A designed minibinder on a RanBP2-type domain: a walk through the substitutions

Our target today is a RanBP2-type domain-containing protein from Pseudoteredinibacter, possibly just one domain of it. RanBP2-type zinc fingers are small folds that hold a zinc ion through four cysteines. The binder is a helical minibinder of 94 residues.

Target sequence: MKLLHTQENTFSLSNIQNLIEAEGISTLIKNQHLGAGSGEMPHFETWPELWVHNDADYPRAKVILDKILEQQSAPAEAWNCGACGEENDASFEICWQCGSDS

Starting binder, our first incumbent: SSEIRRLINDMKAALMKGKLEEAVDDFEKLLELVFPDANEKQRRAHRRIVRKQRRKVEKADSIESKYAANNILQRALEMIKKKVKRLEAAAKNN

Co-folded model of the target and the binder:
């Protein structure tokens, strides 16, 4: 068993895990409940950890991980509707509260 | 309500498992519950938002595009959670 990756955000780590496992690589997340269940920010030593079960799979898992990390972009910015003031996700092309195009 | 909380948890679980189509379905149901009195303009907006998400999920055939689609849906879930929190706060003050 070999440590592949760690990060604070449990959602992002599980997303990475799912993509690696879809390629037939067996993995495990350690410390998952410390980041997701408590509402506390874990210090660096208790962040969720993604492990590869079979050491022979590590090089292939590392290639996949590096590819995923290369695709990370700056966080998308929420926007406020000019008509009603409601907050909208960056991906919403139209205000979900009032239906205005802003 | 308890049904909104259940669906939030269902969408979270689907995203954690990479079940992106289930997550979009859960988000669509959440929109109906969070905006129970939505008029036709609002419903049209919701259908447009969901259609874009569903198309993104359907076209996600690479590692990169699946990761991007999951992130978009994670943010959509956070928007629901924020909206519910604000609605609950407003109901208490009225």
């Amino acid at each position: 068993m070999k440590l592949l990756h760690t990060q604070e955000n449990t959602f992002s780590l599980s997303n990475i895990q799912n993509l690696i496992e879809a390629e037939g690589i067996s993995t495990l997340i350690k410390n998952q409940h410390l980041g997701a269940g408590s509402g506390e920010m874990p210090h660096f030593e208790t962040w969720p950890e993604l492990w590869v079960h079979n050491d022979a799979d590590y090089p292939r898992a590392k290639v996949i991980l590096d590819k995923i990390l290369e695709q990370q972009s700056a966080p998308a910015e929420a926007w406020n509707c000019g008509a009603c003031g409601e907050e909208n996700d960056a991906s919403f092309e139209i205000c979900w509260q009032c239906g205005s195009d802003s | 309500s308890s049904e909104i909380r259940r669906l939030i948890n269902d969408m979270k679980a689907a995203l954690m498992k990479g079940k992106l189509e289930e997550a979009v379905d859960d988000f669509e149901k959440l929109l109906e519950l969070v905006f129970p009195d939505a008029n036709e303009k609002q419903r049209r907006a919701h259908r447009r938002i969901v259609r874009k998400q569903r198309r993104k999920v359907e076209k996600a055939d690479s590692i990169e595009s699946k990761y991007a689609a999951n992130n978009i849906l994670q943010r959509a879930l956070e928007m629901i959670k924020k909206k519910v929190k604000r609605l609950e706060a407003a109901a208490k003050n009225n």

Now the site. One part is helical: F11, S12, N15, L19, I64 and I68 offer a mix of greasy and polar surface. The other is strand and loop: F92, I94 and W96 form an apolar patch, ringed by acids E86, E87, D89, E93 and D101. The binder's helix 4 runs across both parts, with I63 and Y67 on the target's helices and R75, M79 and K83 at the acidic, aromatic end. Helix 3 adds H46, I49 and K52 around the target's W96 and E93.

A word of caution: the structures and the binding effects here are all computed, sensible guesses from a prediction model that nobody has tested at the bench. Every substitution is in the binder, and each variant is built on the incumbent of the moment. Try guessing each outcome before I give it.

1. We begin in helix 4 with E64P + N71S. E64 makes a salt bridge with the target's K67 and packs against its Q71; N71 only grazes the target's N15. Entry: E64P + N71S, binder against the target, a predicted improvement on the incumbent, so this variant takes over. P64 keeps the Q71 contact but loses the salt bridge, S71 still only grazes N15, and Y67 now also touches the target's I16. These contacts don't really explain the gain, and the two substitutions aren't separated.

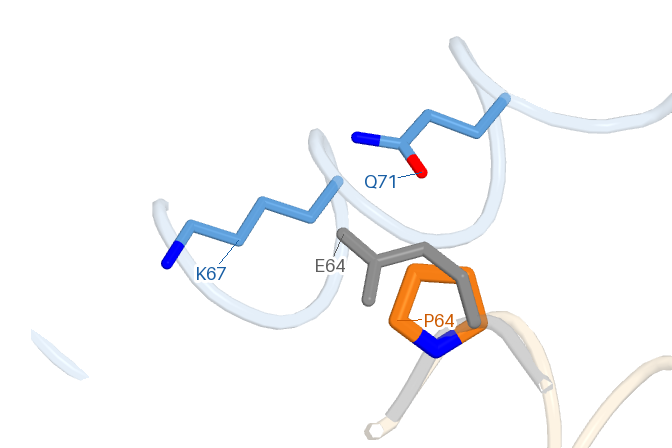
The E64P substitution near the target's K67 and Q71, with the old side chain gray, the new one orange and the target's residues blue. Each close-up shows one of several predicted models, with close polar atoms joined by dashes; the text counts only contacts that most of the models share.

2. Next, K41M + I63R. K41, in helix 3, packs on the target's G99. I63, in helix 4, sits among the target's L19, E23, I64 and I68. The interaction made by this variant is predicted to lose strength against the incumbent, which stays. M41 still packs on G99. R63 gains a salt bridge with E23 and a side-chain hydrogen bond to the backbone of A22, but gives up L19, I64 and I68. Perhaps a charged side chain is a poor trade for greasy contact here, though K41M came along too.

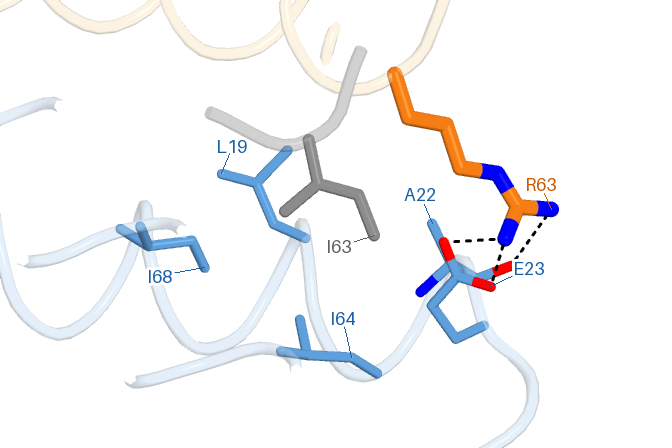
The I63R substitution, drawn with the target's L19, A22, E23, I64 and I68.

3. Now K52L + Y67T. K52, in helix 3, pairs with the target's E93 and its side chain hydrogen-bonds to the backbone of S91. Y67, in helix 4, lies against N15, I16, L19, I68 and Q72 of the target, with hydrogen bonds to Q72 and, from its own backbone, to N15. Here's the takeaway for K52L + Y67T: binding is predicted to deteriorate, and the incumbent stays. L52 merely packs on E93, and T67 reaches only the target's Q71. The likely reason is lost charge and lost bulk, in shares we can't assign.

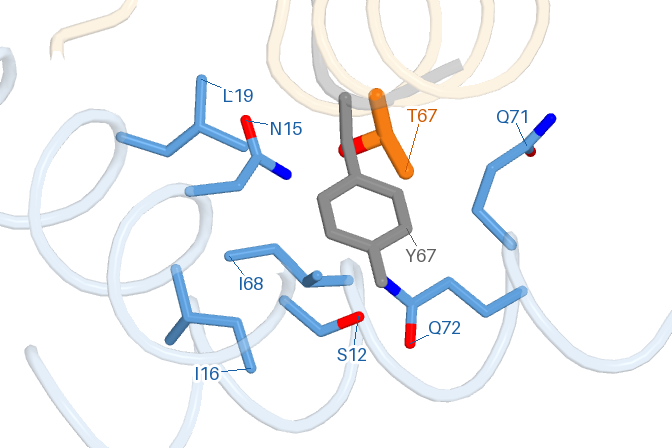
The Y67T substitution, drawn with the target's S12, N15, I16, L19, I68, Q71 and Q72.

4. Three substitutions together: L15I + K66S + Y67F. L15, in helix 1, packs on the target's F11; K66, in helix 4, packs on L19; Y67 has the contacts we just met. The variant yields a binder that, compared to the incumbent, is predicted to grip the target less firmly, so the incumbent remains. I15 still meets F11, while S66 hardly reaches L19. F67 keeps L19, I68 and Q72 but loses both hydrogen bonds. Phenylalanine has no hydroxyl to offer Q72, which may be part of the cost.

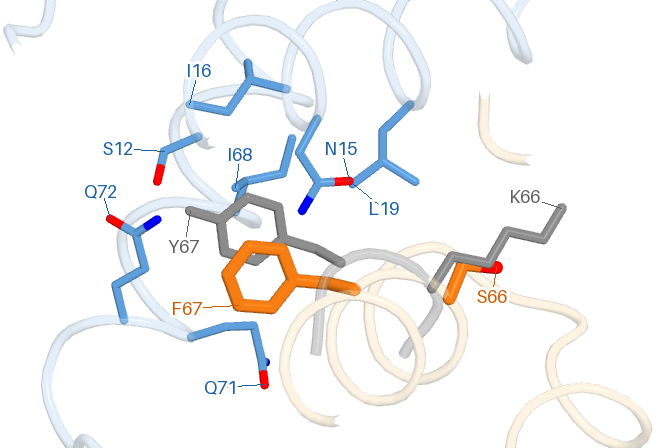
The Y67F and K66S substitutions, drawn with the target's S12, N15, I16, L19, I68, Q71 and Q72.

5. Consider F35Y + P64R. F35, in a loop, packs on the target's W96 and Q97; P64, in helix 4, rests on Q71. Mutant: F35Y + P64R; predicted classification: affinity-reducing. The incumbent stays. Yet Y35 keeps its packing and adds a hydrogen bond to Q97, and R64 keeps Q71 and adds a salt bridge with the target's E70. On contacts alone this should look better, so they don't explain the result. It's a useful reminder that counting new bonds isn't enough.

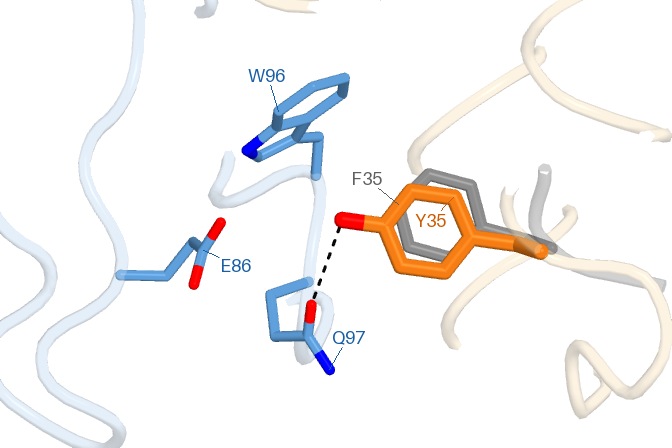
The F35Y substitution, drawn with the target's E86, W96 and Q97.

6. Back to helix 3 with K52D, joined by I80L in helix 4. K52 pairs with the target's E93 and bonds to the backbone of S91; I80 packs on W96. Entry: K52D + I80L, binder against the target, no predicted change from the incumbent, which we keep. L80 still packs on W96. D52, though, puts a negative charge close to the negative E93, and M79 loses its touch on the target's F92. We might expect a penalty; small gains, Q42 on Q97 and A76 on F92, don't clearly account for its absence.

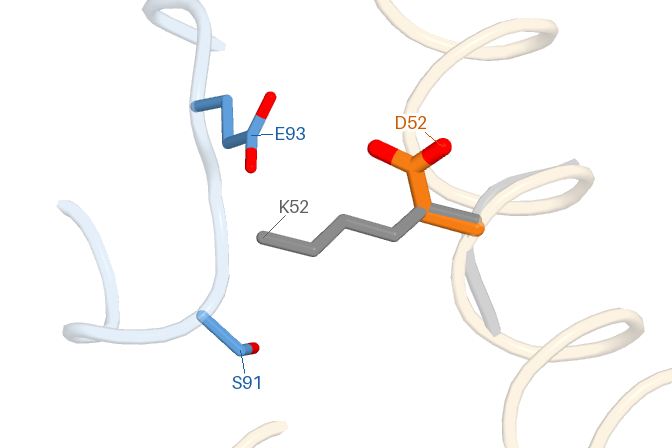
The K52D substitution, drawn with the target's S91 and E93.

7. Further along helix 4: R75K + M79G + K83N. R75 makes a salt bridge with the target's D89. M79 packs on E87, N88, D89, F92 and W96. K83 pairs with E86, packs on W96 and hydrogen-bonds to Q97. The interaction made by this variant is predicted to lose a great deal of strength against the incumbent, which stays. All three new residues barely graze the target. Glycine has no side chain to cover the aromatics, a plausible large part of the loss, but the three aren't separated.

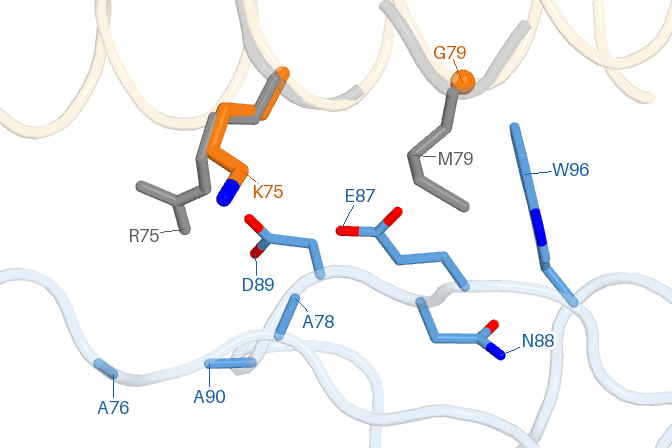
The M79G and R75K substitutions, drawn with the target's A76, A78, E87, N88, D89, A90 and W96.

8. The same helix again: Q74A + A76V + M79L. Q74 packs on the target's F11, A76 just brushes F92, and M79 covers the patch we've described. Here's the takeaway for Q74A + A76V + M79L: binding is predicted to improve, and this variant becomes the incumbent. A74 still touches F11, L79 keeps every one of M79's contacts, and V76 now packs on D89 and F92. Elsewhere Y67 gains a hydrogen bond to S12 and Q53 one to S91. Valine's extra apolar bulk against F92 may help, but the credit is shared.

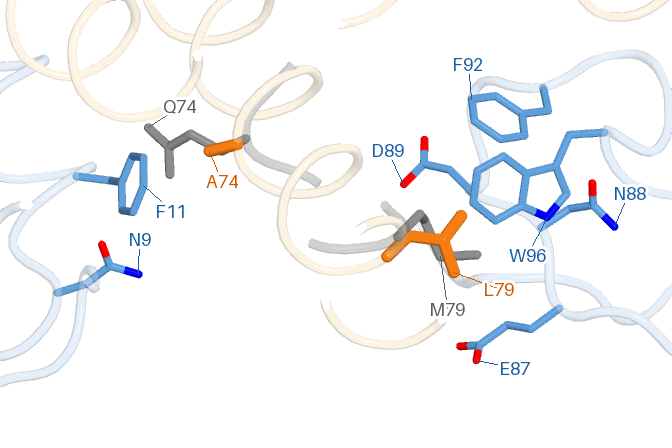
The M79L and Q74A substitutions, drawn with the target's N9, F11, E87, N88, D89, F92 and W96.

9. Q42S + I80L comes next. Q42, in helix 3, hydrogen-bonds through its side chain to the backbone of the target's Q97 and packs on C98; I80 packs on W96. The variant yields a binder that, compared to the incumbent, is predicted to grip the target just as firmly. The incumbent stays. S42 keeps the hydrogen bond but not the C98 contact, and L80 keeps W96, while L79 loses F92. Serine is shorter but still polar, which may be why the swap is tolerated.

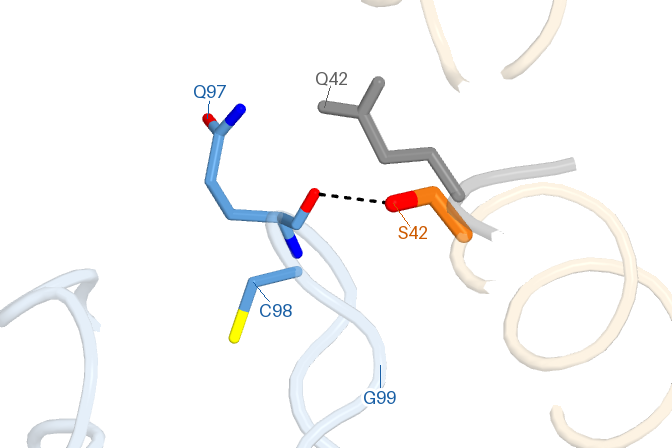
The Q42S substitution, drawn with the target's Q97, C98 and G99.

10. Now L15F + L79Q. L15 sits in helix 1 against the target's F11; L79, in helix 4, packs on E87, N88, D89, F92 and W96. Mutant: L15F + L79Q; predicted classification: strongly affinity-reducing. The incumbent stays. F15 still packs on F11. Q79 gains a hydrogen bond to E87 and keeps E87 and D89, but loses N88, F92 and W96. A polar side chain is probably a poor replacement beside two aromatics, though L15F may contribute.

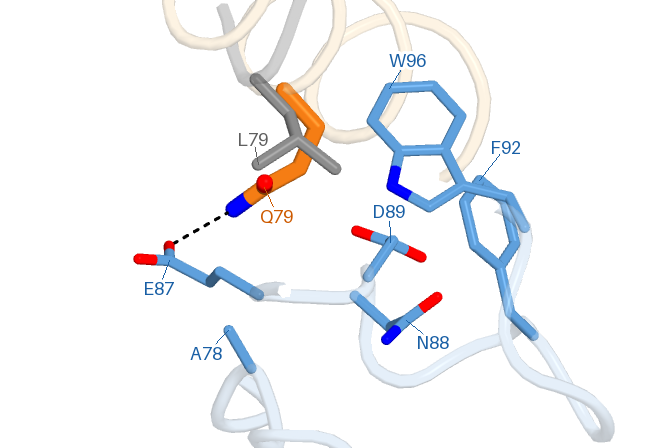
The L79Q substitution, drawn with the target's A78, E87, N88, D89, F92 and W96.

11. A single substitution, so a cleaner test: Y67L. In the incumbent, Y67 hydrogen-bonds to the target's S12 and Q72, bonds through its backbone to N15, and packs on N15, I16, L19, I68 and Q72. Entry: Y67L, binder against the target, a predicted regression from the incumbent, which stays. L67 packs only on S12 and N15. Nearby, K12 finds a salt bridge with the target's E8, but K12 and M16 both leave F11. Leucine is greasy yet has neither ring nor hydroxyl, and that likely costs both packing and hydrogen bonds.

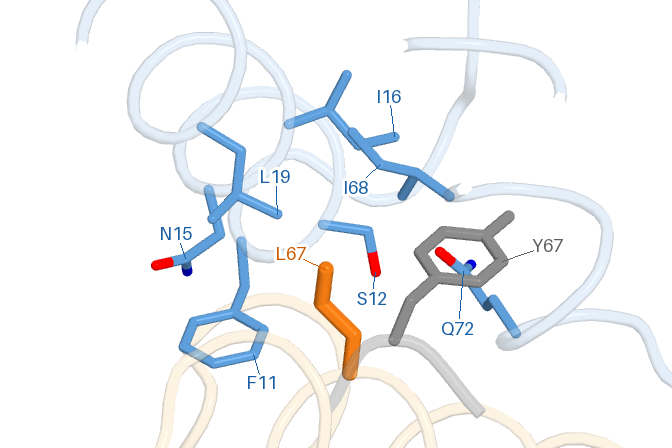
The Y67L substitution, drawn with the target's F11, S12, N15, I16, L19, I68 and Q72.

12. One helical turn on, another single substitution: S71E. S71 barely grazes the target's N15. The interaction made by the S71E variant is predicted to gain strength over the incumbent, and it takes over. E71 hydrogen-bonds to S12 and N15 and packs on S12. In exchange, Y67 gives up its bond to S12 and A74 its contact with F11. The longer, polar side chain probably suits these polar neighbors, and here the credit belongs to one substitution.

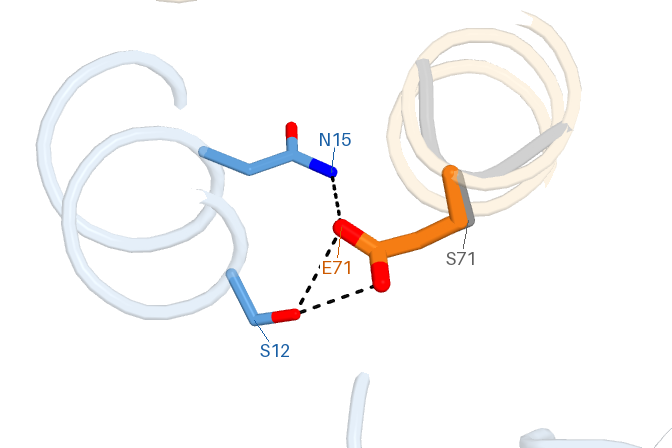
The S71E substitution, drawn with the target's S12 and N15.

13. H46I + Q53D + Y67T spans two helices. H46, in helix 3, packs on the target's W96 and hydrogen-bonds to its backbone; Q53, also in helix 3, bonds to S91; Y67 anchors helix 4 on N15, L19, I68 and Q72. Here's the takeaway for H46I + Q53D + Y67T: binding is predicted to deteriorate badly, and the incumbent stays. The model no longer settles on a trustworthy arrangement, so there are no new contacts to read. Removing polar groups at three contact points may be too much at once, but we can't say which matters most.

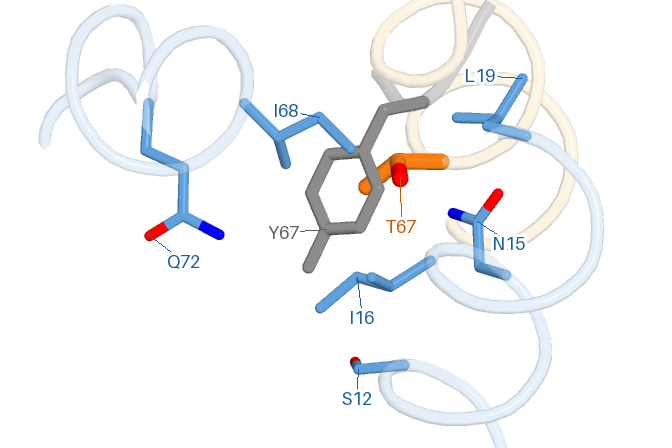
The Y67T substitution, with the variant laid onto the earlier design's pose and the target's S12, N15, I16, L19, I68 and Q72 drawn.

14. At the acidic end of the site, R75F + K83E. R75 pairs with the target's D89; K83 pairs with E86, packs on W96 and hydrogen-bonds to Q97. The variant yields a binder that, compared to the incumbent, is predicted to grip the target far less firmly. The incumbent stays. F75 packs on A78, E87 and D89, and E83 keeps W96 and Q97, but both salt bridges are gone. R48 also loses its pairing with D101. Giving up positive charge among so many acids is the likely trouble, with the two substitutions unseparated.

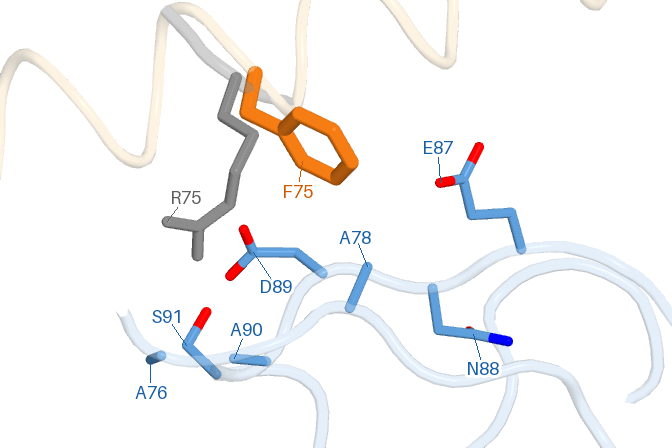
The R75F substitution, drawn with the target's A76, A78, E87, N88, D89, A90 and S91.

15. A small one: I72V, in helix 4. I72 barely reaches the target's D89 and S91. Mutant: I72V; predicted classification: affinity-neutral. The incumbent stays. V72 grazes the same two residues, and L15 picks up contact with F11. Trimming a side chain that does so little at the interface would be expected to matter little.

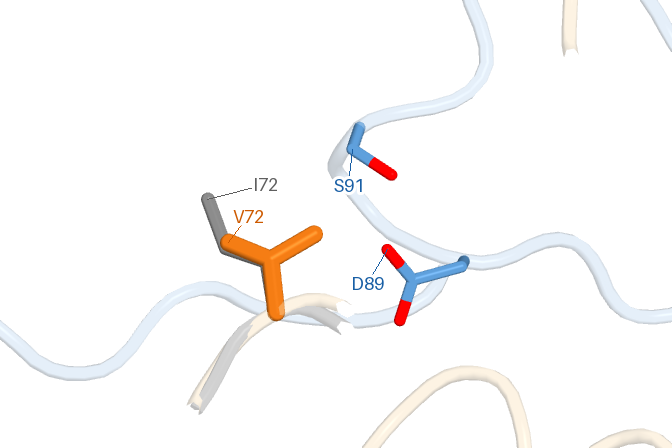
The I72V substitution, drawn with the target's D89 and S91.

16. I49F + K82P. I49, in helix 3, packs on the target's F92, I94 and W96; K82, in helix 4, makes a salt bridge with E87. Entry: I49F + K82P, binder against the target, a predicted regression from the incumbent, which stays. F49 packs on S91 and F92 but loses I94 and W96, and P82 has no steady contact. R48 and Q53 also lose their bonds to D101 and S91. The bulkier ring may fit this patch poorly, but K82P could be to blame as well.

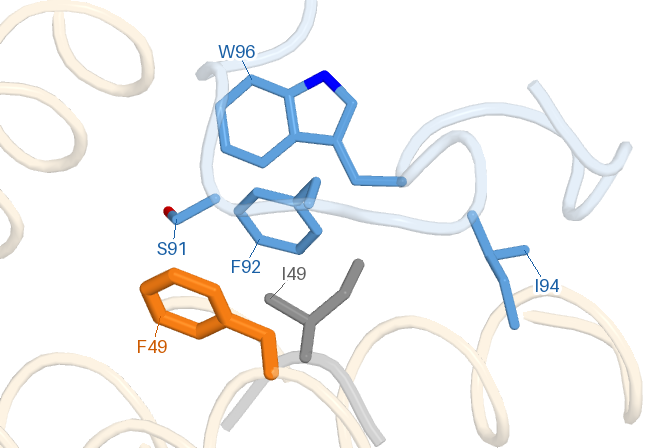
The I49F substitution, drawn with the target's S91, F92, I94 and W96.

17. K82 again, this time alone: K82R. It starts from that same salt bridge with the target's E87. The interaction made by the K82R variant is predicted to keep the strength of the incumbent, which stays. R82 holds the salt bridge, and R86 adds one of its own to E87. Like charge replaces like charge, which probably explains the tie; the additional pairing brings no visible benefit.

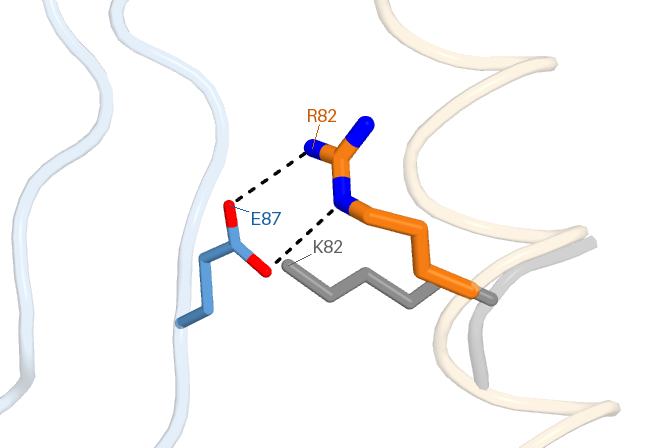
The K82R substitution, drawn with the target's E87.

18. N70A + A74Q, both in helix 4. N70 packs on the target's N15, and A74 has no steady contact. Here's the takeaway for N70A + A74Q: binding is predicted to improve, and this variant becomes the incumbent. A70 only grazes F11 and N15. Q74, the residue the starting design had here, packs on F11, joined by L15 and E71, while K12 lets go. The longer glutamine probably helps cover F11, though N70A may matter too.

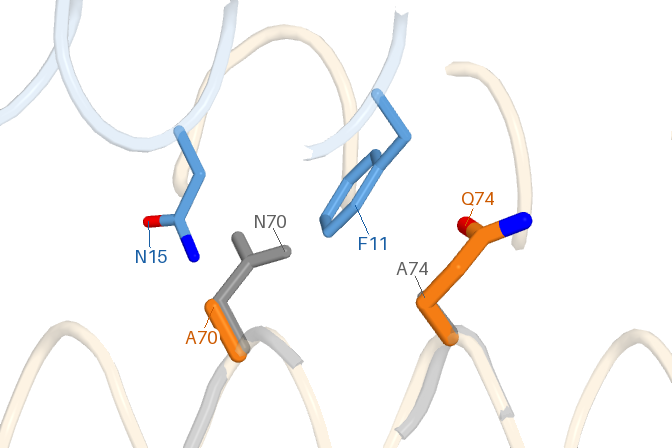
The N70A and A74Q substitutions, drawn with the target's F11 and N15.

That last variant is the overall best, predicted to bind far better than the starting design. It differs from the start at five positions: E64P, N70A, N71E, A76V and M79L.

Final binder: SSEIRRLINDMKAALMKGKLEEAVDDFEKLLELVFPDANEKQRRAHRRIVRKQRRKVEKADSIPSKYAAAEILQRVLELIKKKVKRLEAAAKNN

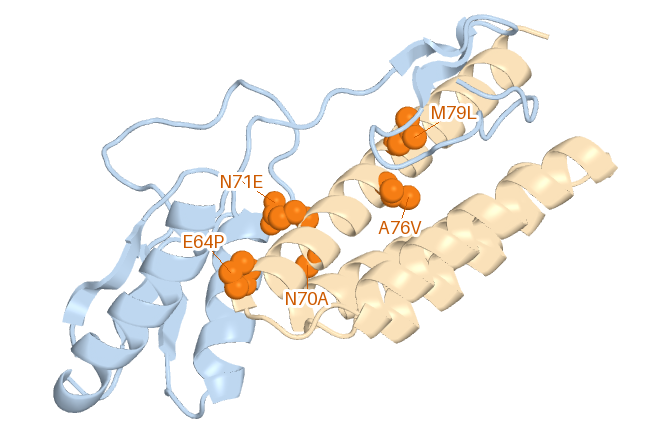
The whole final complex, with the target pale blue, the binder pale orange, and the side chains that differ from the start shown as orange spheres.

So what does this target want from a binder? The predictions favor a helix 4 that does two jobs. On the target's helices, position 67 wants tyrosine: leucine alone is predicted to be worse, and every variant carrying phenylalanine or threonine there fell too, in company. Position 71 wants glutamate, the best supported single gain, beside S12 and N15. Position 63 seems to want an apolar side chain, and 74 one long enough to reach F11, although alanine there also traveled with a gain.

At the other end, position 79 wants apolar bulk over F92 and W96. Methionine and leucine both serve; glycine and glutamine came with large predicted losses, always in company. Valine at 76 and proline at 64 arrived with gains but were never isolated. Around the acids, keep positive charge at 75, 82 and 83; only K82R was tested alone, and it held steady. In helix 3, isoleucine at 49 looks preferable to phenylalanine, again with some doubt.

Some positions are forgiving: 72 accepts valine, while serine at 42 and leucine at 80 passed in combination. Position 52 is unsettled, since aspartate passed there despite facing E93.

What to avoid, then: polar or missing side chains over the aromatics, a trimmed Y67, and lost positive charge near E86, E87 and D89. And don't trust an added hydrogen bond or salt bridge by itself, because several variants gained one and were still predicted to bind worse.